# Recognition of a Pseudomonas DUF1289 protein by a nanobody

The target was a DUF1289 domain-containing protein from Pseudomonas: MNRIKTPCIGLCSTVYGDAVCRGCKRYDDEIIAWNGYDEARKGAVMQRLDGWLAQAMRDRCEVVDVERLLAGAKVLGVHGGSRAFVHHCAYEVIRRGARVITALEDYGIRLLPAVASLPLDELRDLLDQAVFQMAVQASTA

The starting binder was a nanobody (VHH): QVQLVETGGGLVQPGGSLRLSCTASGFPAGMNFRTWYRQAPGKQRELVAVINTKSGTTNYTDSVRGRFTISRDNTKNMVYLQMNSLKPEDTAVYYCNVATSNSWGQGTQVTVSS

Structure prediction before any mutation:
């Protein structure tokens, strides 16, 4: 049984009054309560984050080889890479590898044409902004 | 409130041109990507073009590269899609977005017919 690790990346924007962390996209109350959550609650949060990333990746990129993804995530030092949250893992590979990866296919990720010529750090920012917008919309519902 | 408004669609002959416009409001600060999608009848919505309005970087899906140009007017907070050399396969409802897939406007119909 794999314990779910925090998605925190150190951009703690909720301490400045944001309802949604700009880094990890969790709600403020989830961040405060995280260490008290059981695995089912942590799983529900991660499943939501993974779902938003799946939506952000639609028409842009796709995971085509989970084994390459997980292996590449380890090489890049991605904390908590898991086949249970494959889109979150793919995003973390892109985020950590934006300046060093020359071929995303080696990491099990295929780029679709409309983003294939974007610099990888701009693809990272596009995905980040898409998920942040989804999280903000959900936080006001 | 998130609002996305697309205008400029219409009926045009093959080889013709149209310029689509998009306004986007109600998004968080720092959202510097703008996208155009299209959806033809019976098909899934596809990403057509993207612009990073901070860096100016653009990219396009293969079928429109060289014919379509995405651009932005920062003074009007507007995004455009200039569509040249239009073909019948470009017939679709066109949508703009701000890097999100969950908030959509009504779209604007482009019909290319001889």
């Amino acid at each position: 049984m794999n314990r779910i690790k925090t998605p925190c990346i150190g951009l703690c924007s909720t301490v400045y009054g944001d309802a949604v962390c700009r880094g990890c996209k969790r709600y403020d109350d989830e961040i405060i309560a995280w260490n008290g959550y059981d695995e089912a609650r942590k799983g529900a949060v991660m499943q939501r984050l993974d779902g938003w990333l799946a939506q952000a990746m639609r028409d842009r990129c796709e995971v085509v080889d989970v084994e390459r993804l997980l292996a590449g995530a380890k090489v890049l030092g991605v904390h908590g890479g898991s086949r249970a949250f494959v889109h979150h893992c793919a995003y973390e590979v892109i985020r950590r590898g934006a300046r060093v990866i020359t071929a995303l296919e080696d990491y099990g990720i295929r780029l679709l044409p409309a983003v294939a010529s974007l610099p990888l750090d701009e693809l990272r920012d596009l995905l980040d902004q898409a998920v942040f917008q989804m999280a903000v919309q959900a936080s006001t519902a | 409130q998130v609002q996305l408004v697309e205008t400029g669609g219409g009926l045009v002959q093959p080889g013709g041109s149209l310029r689509l416009s998009c306004t986007a409001s109600g998004f968080p600060a720092g959202m510097n990507f703008r996208t155009w999608y299209r959806q033809a009848p019976g098909k899934q919505r596809e990403l057509v073009a993207v612009i990073n309005t901070k860096s100016g970087t653009t990219n396009y899906t293969d079928s429109v590269r060289g014919r379509f140009t995405i651009s932005r007017d920062n003074t009007k907070n507007m995004v455009y899609l200039q569509m040249n050399s239009l073909k019948p396969e470009d017939t679709a409802v066109y949508y703009c977005n701000v890097a999100t897939s969950n908030s959509w406007g009504q779209g604007t119909q482009v019909t290319v017919s001889s």

The site centred on a target helix bearing Glu122, Leu126, Gln129, Gln133 and Gln137, flanked by the Pro113–Pro119 loop and a patch around Gln55 and Arg60. The binder's CDR1 lay along the helix, CDR2 met the loop and Glu122, and CDR3 reached Gln55 and the helix's later turns. Numbering is sequential along each chain, with no antibody scheme. Every structure and outcome here was computed, and none was measured.

1. The candidate carrying P28D, N32D and S55G ranked far lower than its parent, the starting design. Binder Pro28 had rested on target Phe132 and Val136, the binder's Asn32 backbone had hydrogen-bonded to target Gln129, and binder Ser55 to target Glu122. No reliable pose emerged, and the edits' effects could not be separated.

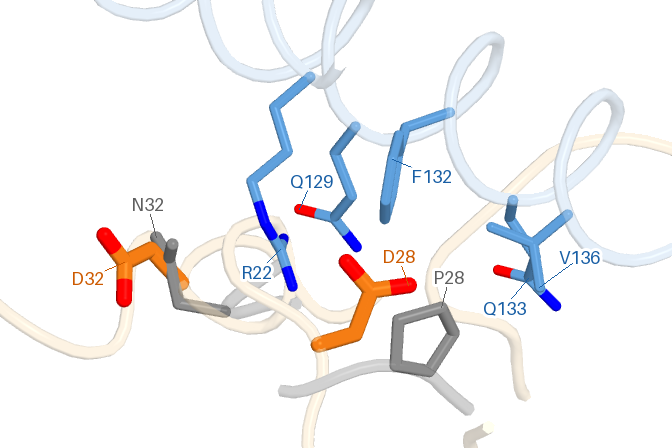
P28D and N32D are shown with old side chains gray, new ones orange, and target Arg22, Gln129, Phe132, Gln133 and Val136 blue. Dashes in these pictures mark polar contacts in a single prediction; the text counts only contacts that most of the models share.

2. T35R, in CDR1, made the nanobody far less likely to bind, by the model. The threonine had only grazed target Arg60, and the arginine candidate could not be placed with confidence. A long cation there may have been both crowded and repelled.

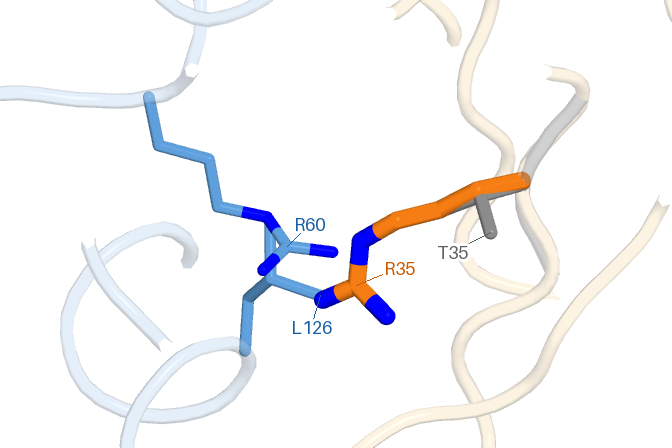
T35R is overlaid on the parent's pose beside target Arg60 and Leu126.

3. With M31F in CDR1, the modelled interface deteriorated sharply. Methionine had lain against target Gln129, whereas phenylalanine left the binding geometry uncertain. That contact alone did not explain so large an effect.

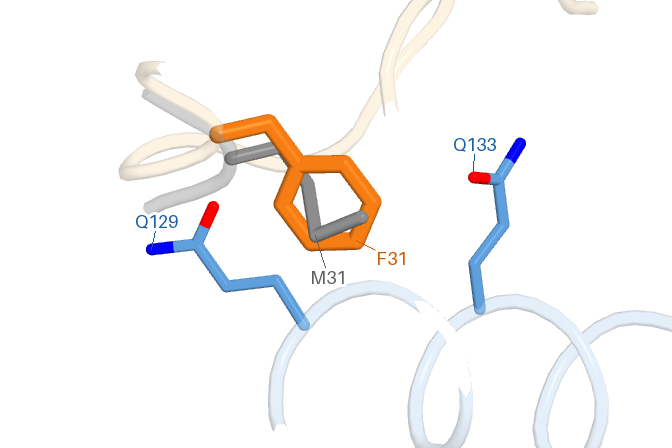
M31F is shown with target Gln129 and Gln133.

4. T57N, S101L and S103I together came out behind in the prediction. Binder Asn57 preserved threonine's hydrogen bond and packing with target Glu122. In CDR3, Leu101 gained contact with target Gln55, while Ile103 replaced a hydrogen bond to target Gln137 with packing. Nonpolar side chains may have suited these amides poorly, though no edit was tested alone.

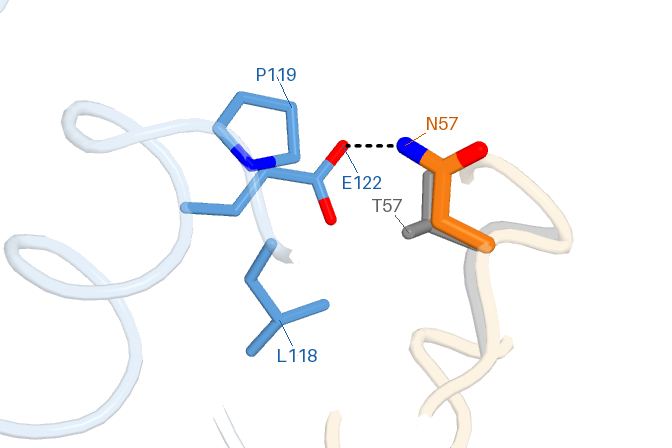
T57N appears with target Leu118, Pro119 and Glu122.

5. N59D, in CDR2, was predicted to stabilize the complex, and this candidate became the parent. Packing against target Ala114, Val115, Ser117 and Leu118 persisted, but hydrogen bonding moved from the backbone of Ala114 to that of Ala116 and Ser117. A carboxylate accepts hydrogen bonds at both oxygens, which probably suited the loop's backbone NH groups.

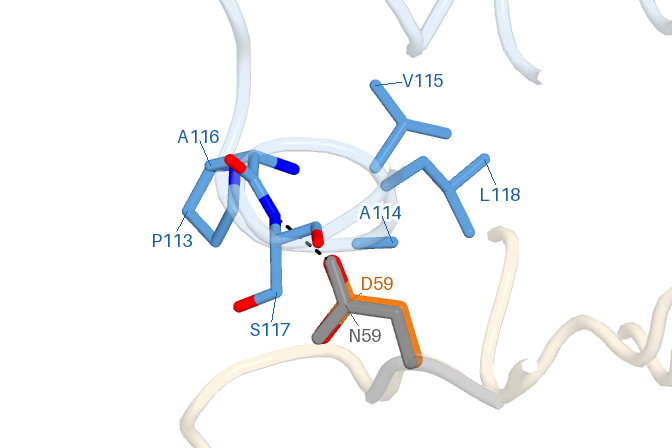
N59D is shown with the target loop from Pro113 to Leu118.

6. The V50Y candidate ranked far below the parent. This CDR2 valine had made a compact hydrophobic contact with target Leu118, and tyrosine yielded no dependable pose. The space beside the target loop was plausibly too small for a phenol ring.

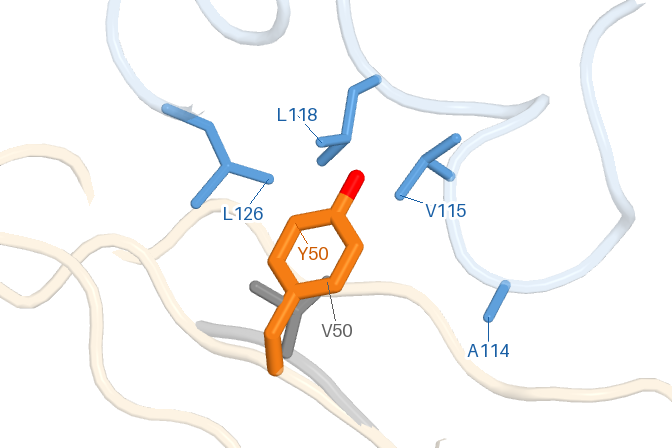
V50Y is overlaid on the parent's pose with target Ala114, Val115, Leu118 and Leu126.

7. F33R was predicted to destabilize the complex severely. The CDR1 phenylalanine had spanned target Glu122, Asp125, Leu126 and Gln129, and with arginine no convincing arrangement was found. Despite the nearby acids, this helix face seemed to prefer a flat nonpolar surface to an opposite charge.

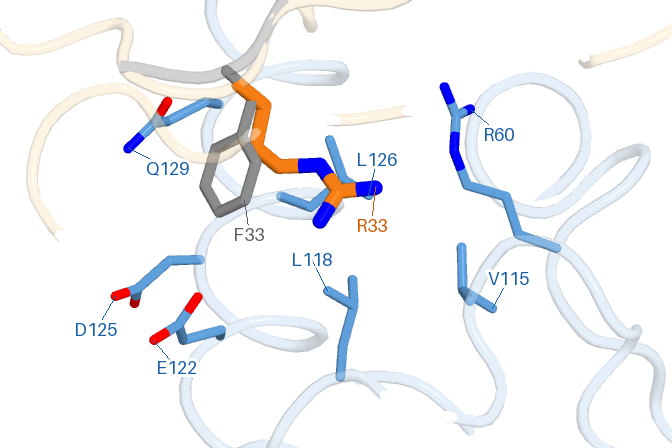
F33R is overlaid on the parent's pose with target Arg60, Val115, Leu118, Glu122, Asp125, Leu126 and Gln129.

8. S101K, in CDR3, came out far behind in the prediction. Serine's hydrogen bond to target Gln137 gave way to one between lysine and the backbone of target Gln55. Although contacts formed elsewhere, binder Asn102 lost its bond to target Gln55, and binder Pro28 and Gly30 lost their contacts with target Phe132 and Gln129. The long side chain apparently disturbed both binder loops.

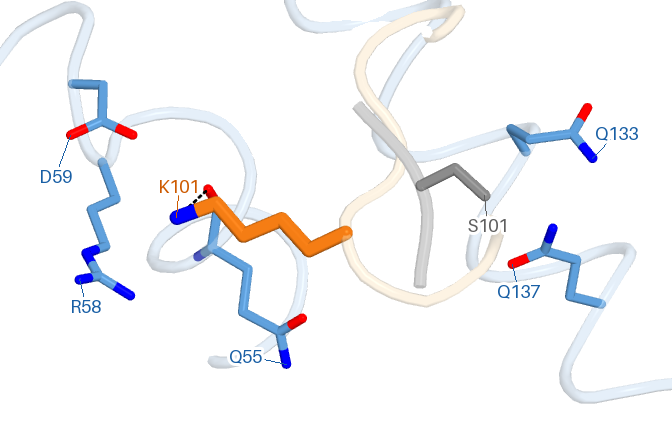
S101K is shown with target Gln55, Arg58, Asp59, Gln133 and Gln137.

9. With M31Y, T100S and S101H, the modelled interface deteriorated. Binder Tyr31 and Ser100 both engaged target Gln133, and binder His101 leaned on target Gln55. The replaced residues' packing on target Gln129 and hydrogen bonds to target Arg60 and Gln137 disappeared, perhaps outweighing those gains. The responsible edit remained unclear, but a ring at binder position 31 evidently did not always prevent docking.

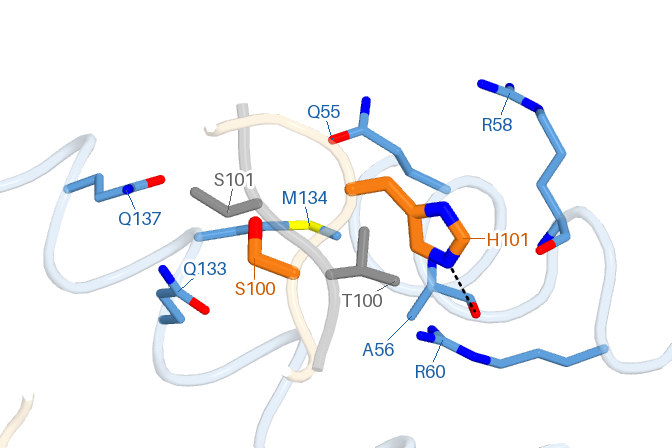
T100S and S101H appear with target Gln55, Ala56, Arg58, Arg60, Gln133, Met134 and Gln137.

10. The candidate combining G30T, F33W and D59Y was far less likely to bind, by the model, and had no trustworthy pose. Each edit enlarged a binder contact residue: Gly30 had bonded through its backbone to target Gln129, Phe33 had covered the target helix, and Asp59 had held the target loop. Crowding at any of them was a possible cause.

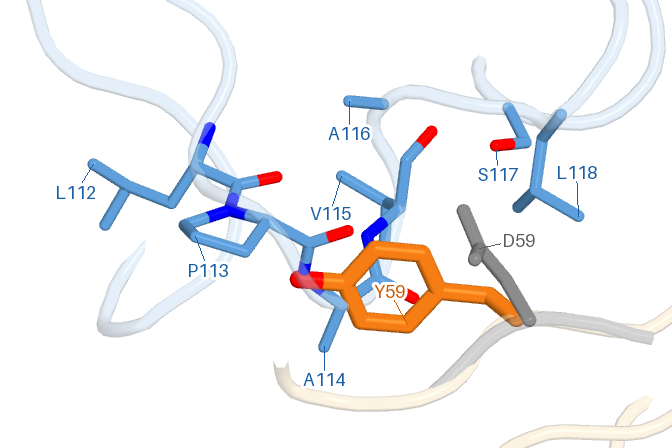
D59Y is overlaid on the parent's pose with target Leu112 through Leu118.

11. T57R, in CDR2, ranked higher and was carried forward alongside N59D. Where threonine had hydrogen-bonded to target Glu122, arginine formed a salt bridge and also lay against target Pro119. Its charge and reach probably suited this acid and its nonpolar neighbour. The binder framework also gained hydrogen bonds to target Arg58, although binder Val50 lost contact with target Leu118.

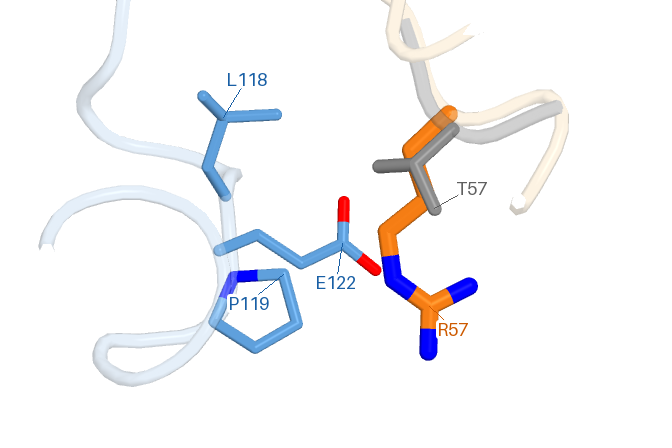
T57R is shown with target Leu118, Pro119 and Glu122.

12. M31S, T58S and D59Q were together predicted to destabilize the complex greatly, leaving its geometry unresolved. Binder Met31 had covered target Gln129, Phe132 and Gln133, while binder Thr58 had scarcely reached the target. Serine at position 31 offered less packing surface, and glutamine may have been too long to reproduce aspartate's bonds to the target loop, but neither explanation was isolated.

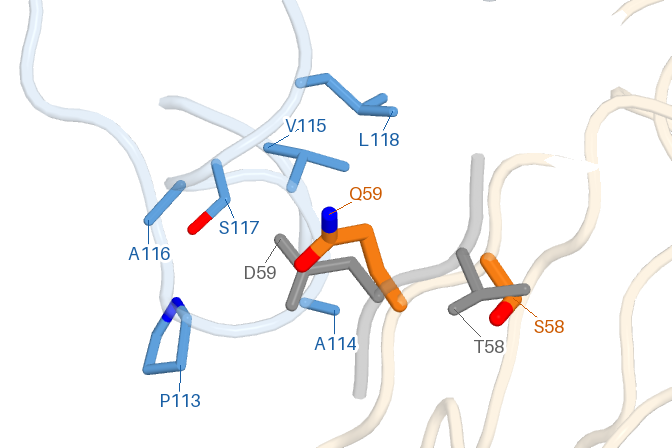
D59Q and T58S appear with target Pro113 through Leu118.

13. The T100F candidate ranked far lower than the parent. This CDR3 threonine had made only glancing contacts, whereas phenylalanine pressed against target Arg60, Leu126 and Ala130. Meanwhile binder Asn32 lost a hydrogen bond to target Gln129, and the framework lost its bonds to target Arg58. In this parent, accommodating the ring seemingly cost more than its packing returned.

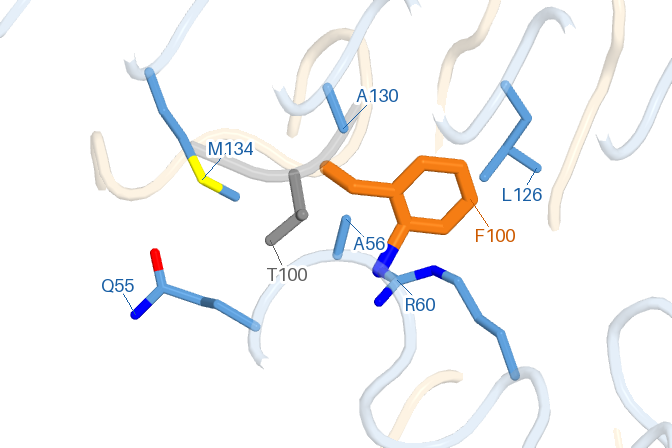
T100F is shown with target Gln55, Ala56, Arg60, Leu126, Ala130 and Met134.

14. F33D came out behind in the prediction. The binder adopted a different pose: aspartate left the helix face that phenylalanine had covered and hydrogen-bonded to target Thr102 and Tyr107, near the like charge of target Asp106. The move suggested that the aromatic ring had helped anchor the original arrangement.

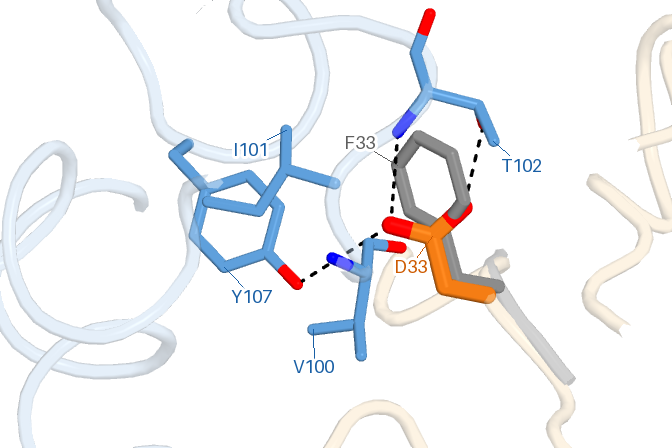
F33D is shown with target Val100, Ile101, Thr102 and Tyr107, with the parent overlaid on the candidate's pose.

15. With D59S, T100F and N102L, the modelled interface improved, and all three edits passed into the parent. Binder Ser59 kept aspartate's hydrogen bonds to the backbone of target Ala116 and Ser117 and added one to that of Ala114, plausibly because a hydroxyl both donates and accepts. Binder Leu102 exchanged asparagine's bond to target Gln55 for packing on target Met134 and Gln137. Binder Phe100 settled on target Ala130 and Met134, without the Arg60 contact it had made as a lone edit. The two CDR3 residues may have formed a joint hydrophobic patch, but no single edit could be credited.

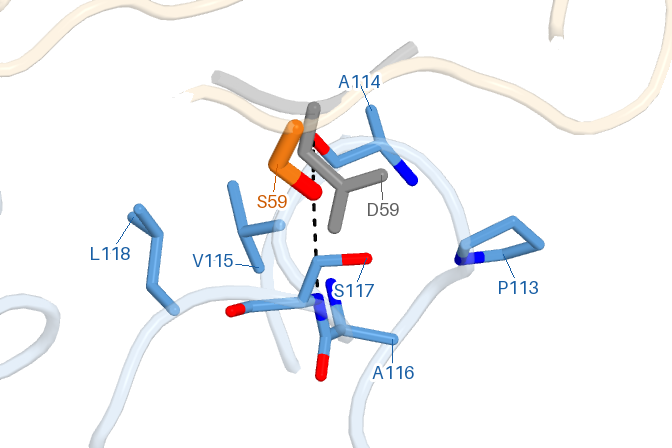
D59S appears with target Pro113 through Leu118.

16. S59V made the nanobody less likely to bind, by the model. Valine still touched target Ser117 and Leu118 but could not make serine's hydrogen bonds to the loop backbone. Binder Phe33 and Asn52 also stopped packing against target Glu122. Small size alone therefore seemed insufficient without a polar group.

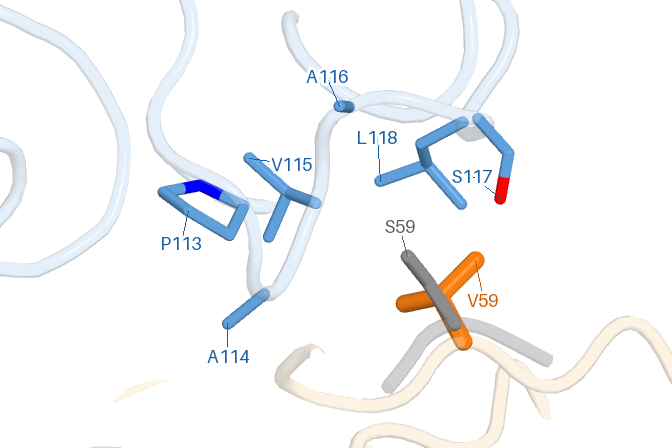
S59V is shown with target Pro113 through Leu118.

17. The candidate bearing M31N, R57L and S59Y ranked far lower, and its placement was uncertain. Leucine could not reproduce arginine's salt bridge to target Glu122, tyrosine put bulk where serine had fitted the target loop, and asparagine offered the target helix less nonpolar surface than methionine. Any of these could have contributed.

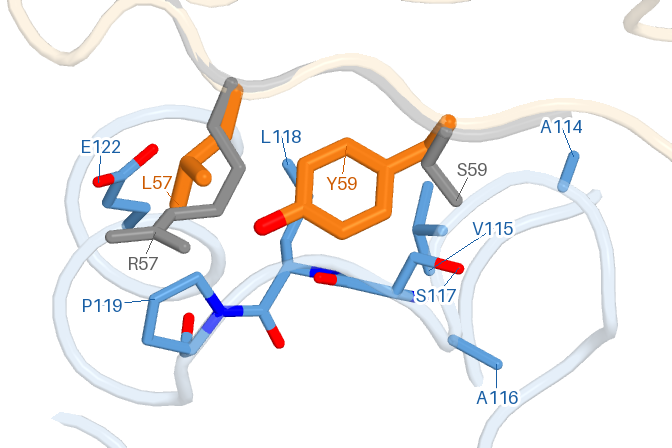
S59Y and R57L are overlaid on the parent's pose with target Ala114 through Pro119 and Glu122.

18. N52Y, S55D and R57H, all in CDR2, were jointly predicted to destabilize the complex. Each altered a partner of target Glu122. On the binder, Tyr52 kept asparagine's packing but lost its hydrogen bond, Asp55 replaced a hydrogen bond with a like charge, and His57 made a hydrogen bond in place of the salt bridge. Together they probably complemented the acid less well.

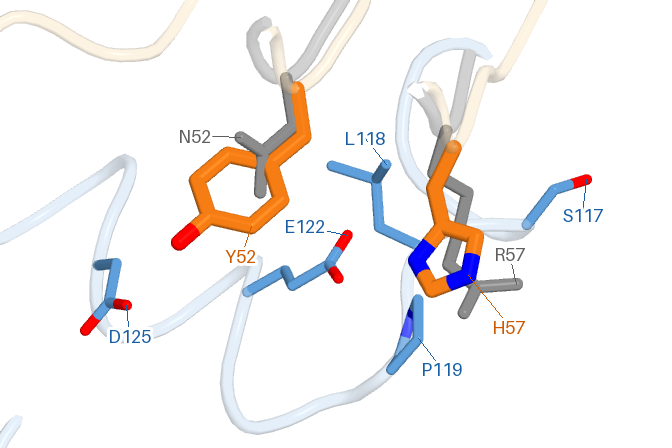
R57H and N52Y appear with target Ser117, Leu118, Pro119, Glu122 and Asp125.

The best design overall was candidate 15: QVQLVETGGGLVQPGGSLRLSCTASGFPAGMNFRTWYRQAPGKQRELVAVINTKSGRTSYTDSVRGRFTISRDNTKNMVYLQMNSLKPEDTAVYYCNVAFSLSWGQGTQVTVSS

It differed from the start by T57R, N59S, T100F and N102L, ranked far higher, and had a confidently predicted interface.

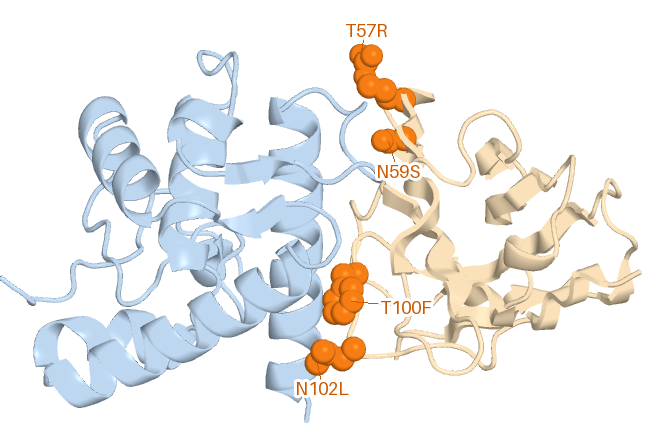
The whole final complex is shown with the target pale blue, the binder pale orange, and side chains differing from the start as orange spheres.

The predictions favored a binder that matched each part of the site in kind. Target Glu122 was best served by hydrogen-bond donors and positive charge, supplied by binder Asn52, Ser55 and Arg57. The backbone of the target's Ala114–Ser117 loop suited a short polar residue, serine or aspartate, at binder position 59. Along the target helix, the predictions favored keeping binder Met31 and Phe33, with the CDR1 backbone bonded to target Gln129. Near target Met134 they favored hydrophobic binder Phe100 and Leu102, but only as tested together with Ser59.

The predictions disfavored charge at binder position 33, arginine at 35, tyrosine at 50, valine at 59, lysine at 101, and phenylalanine introduced alone at 31 or 100. Large side chains at 59 and an acid at 55 also appeared worth avoiding, though that evidence came only from combined edits.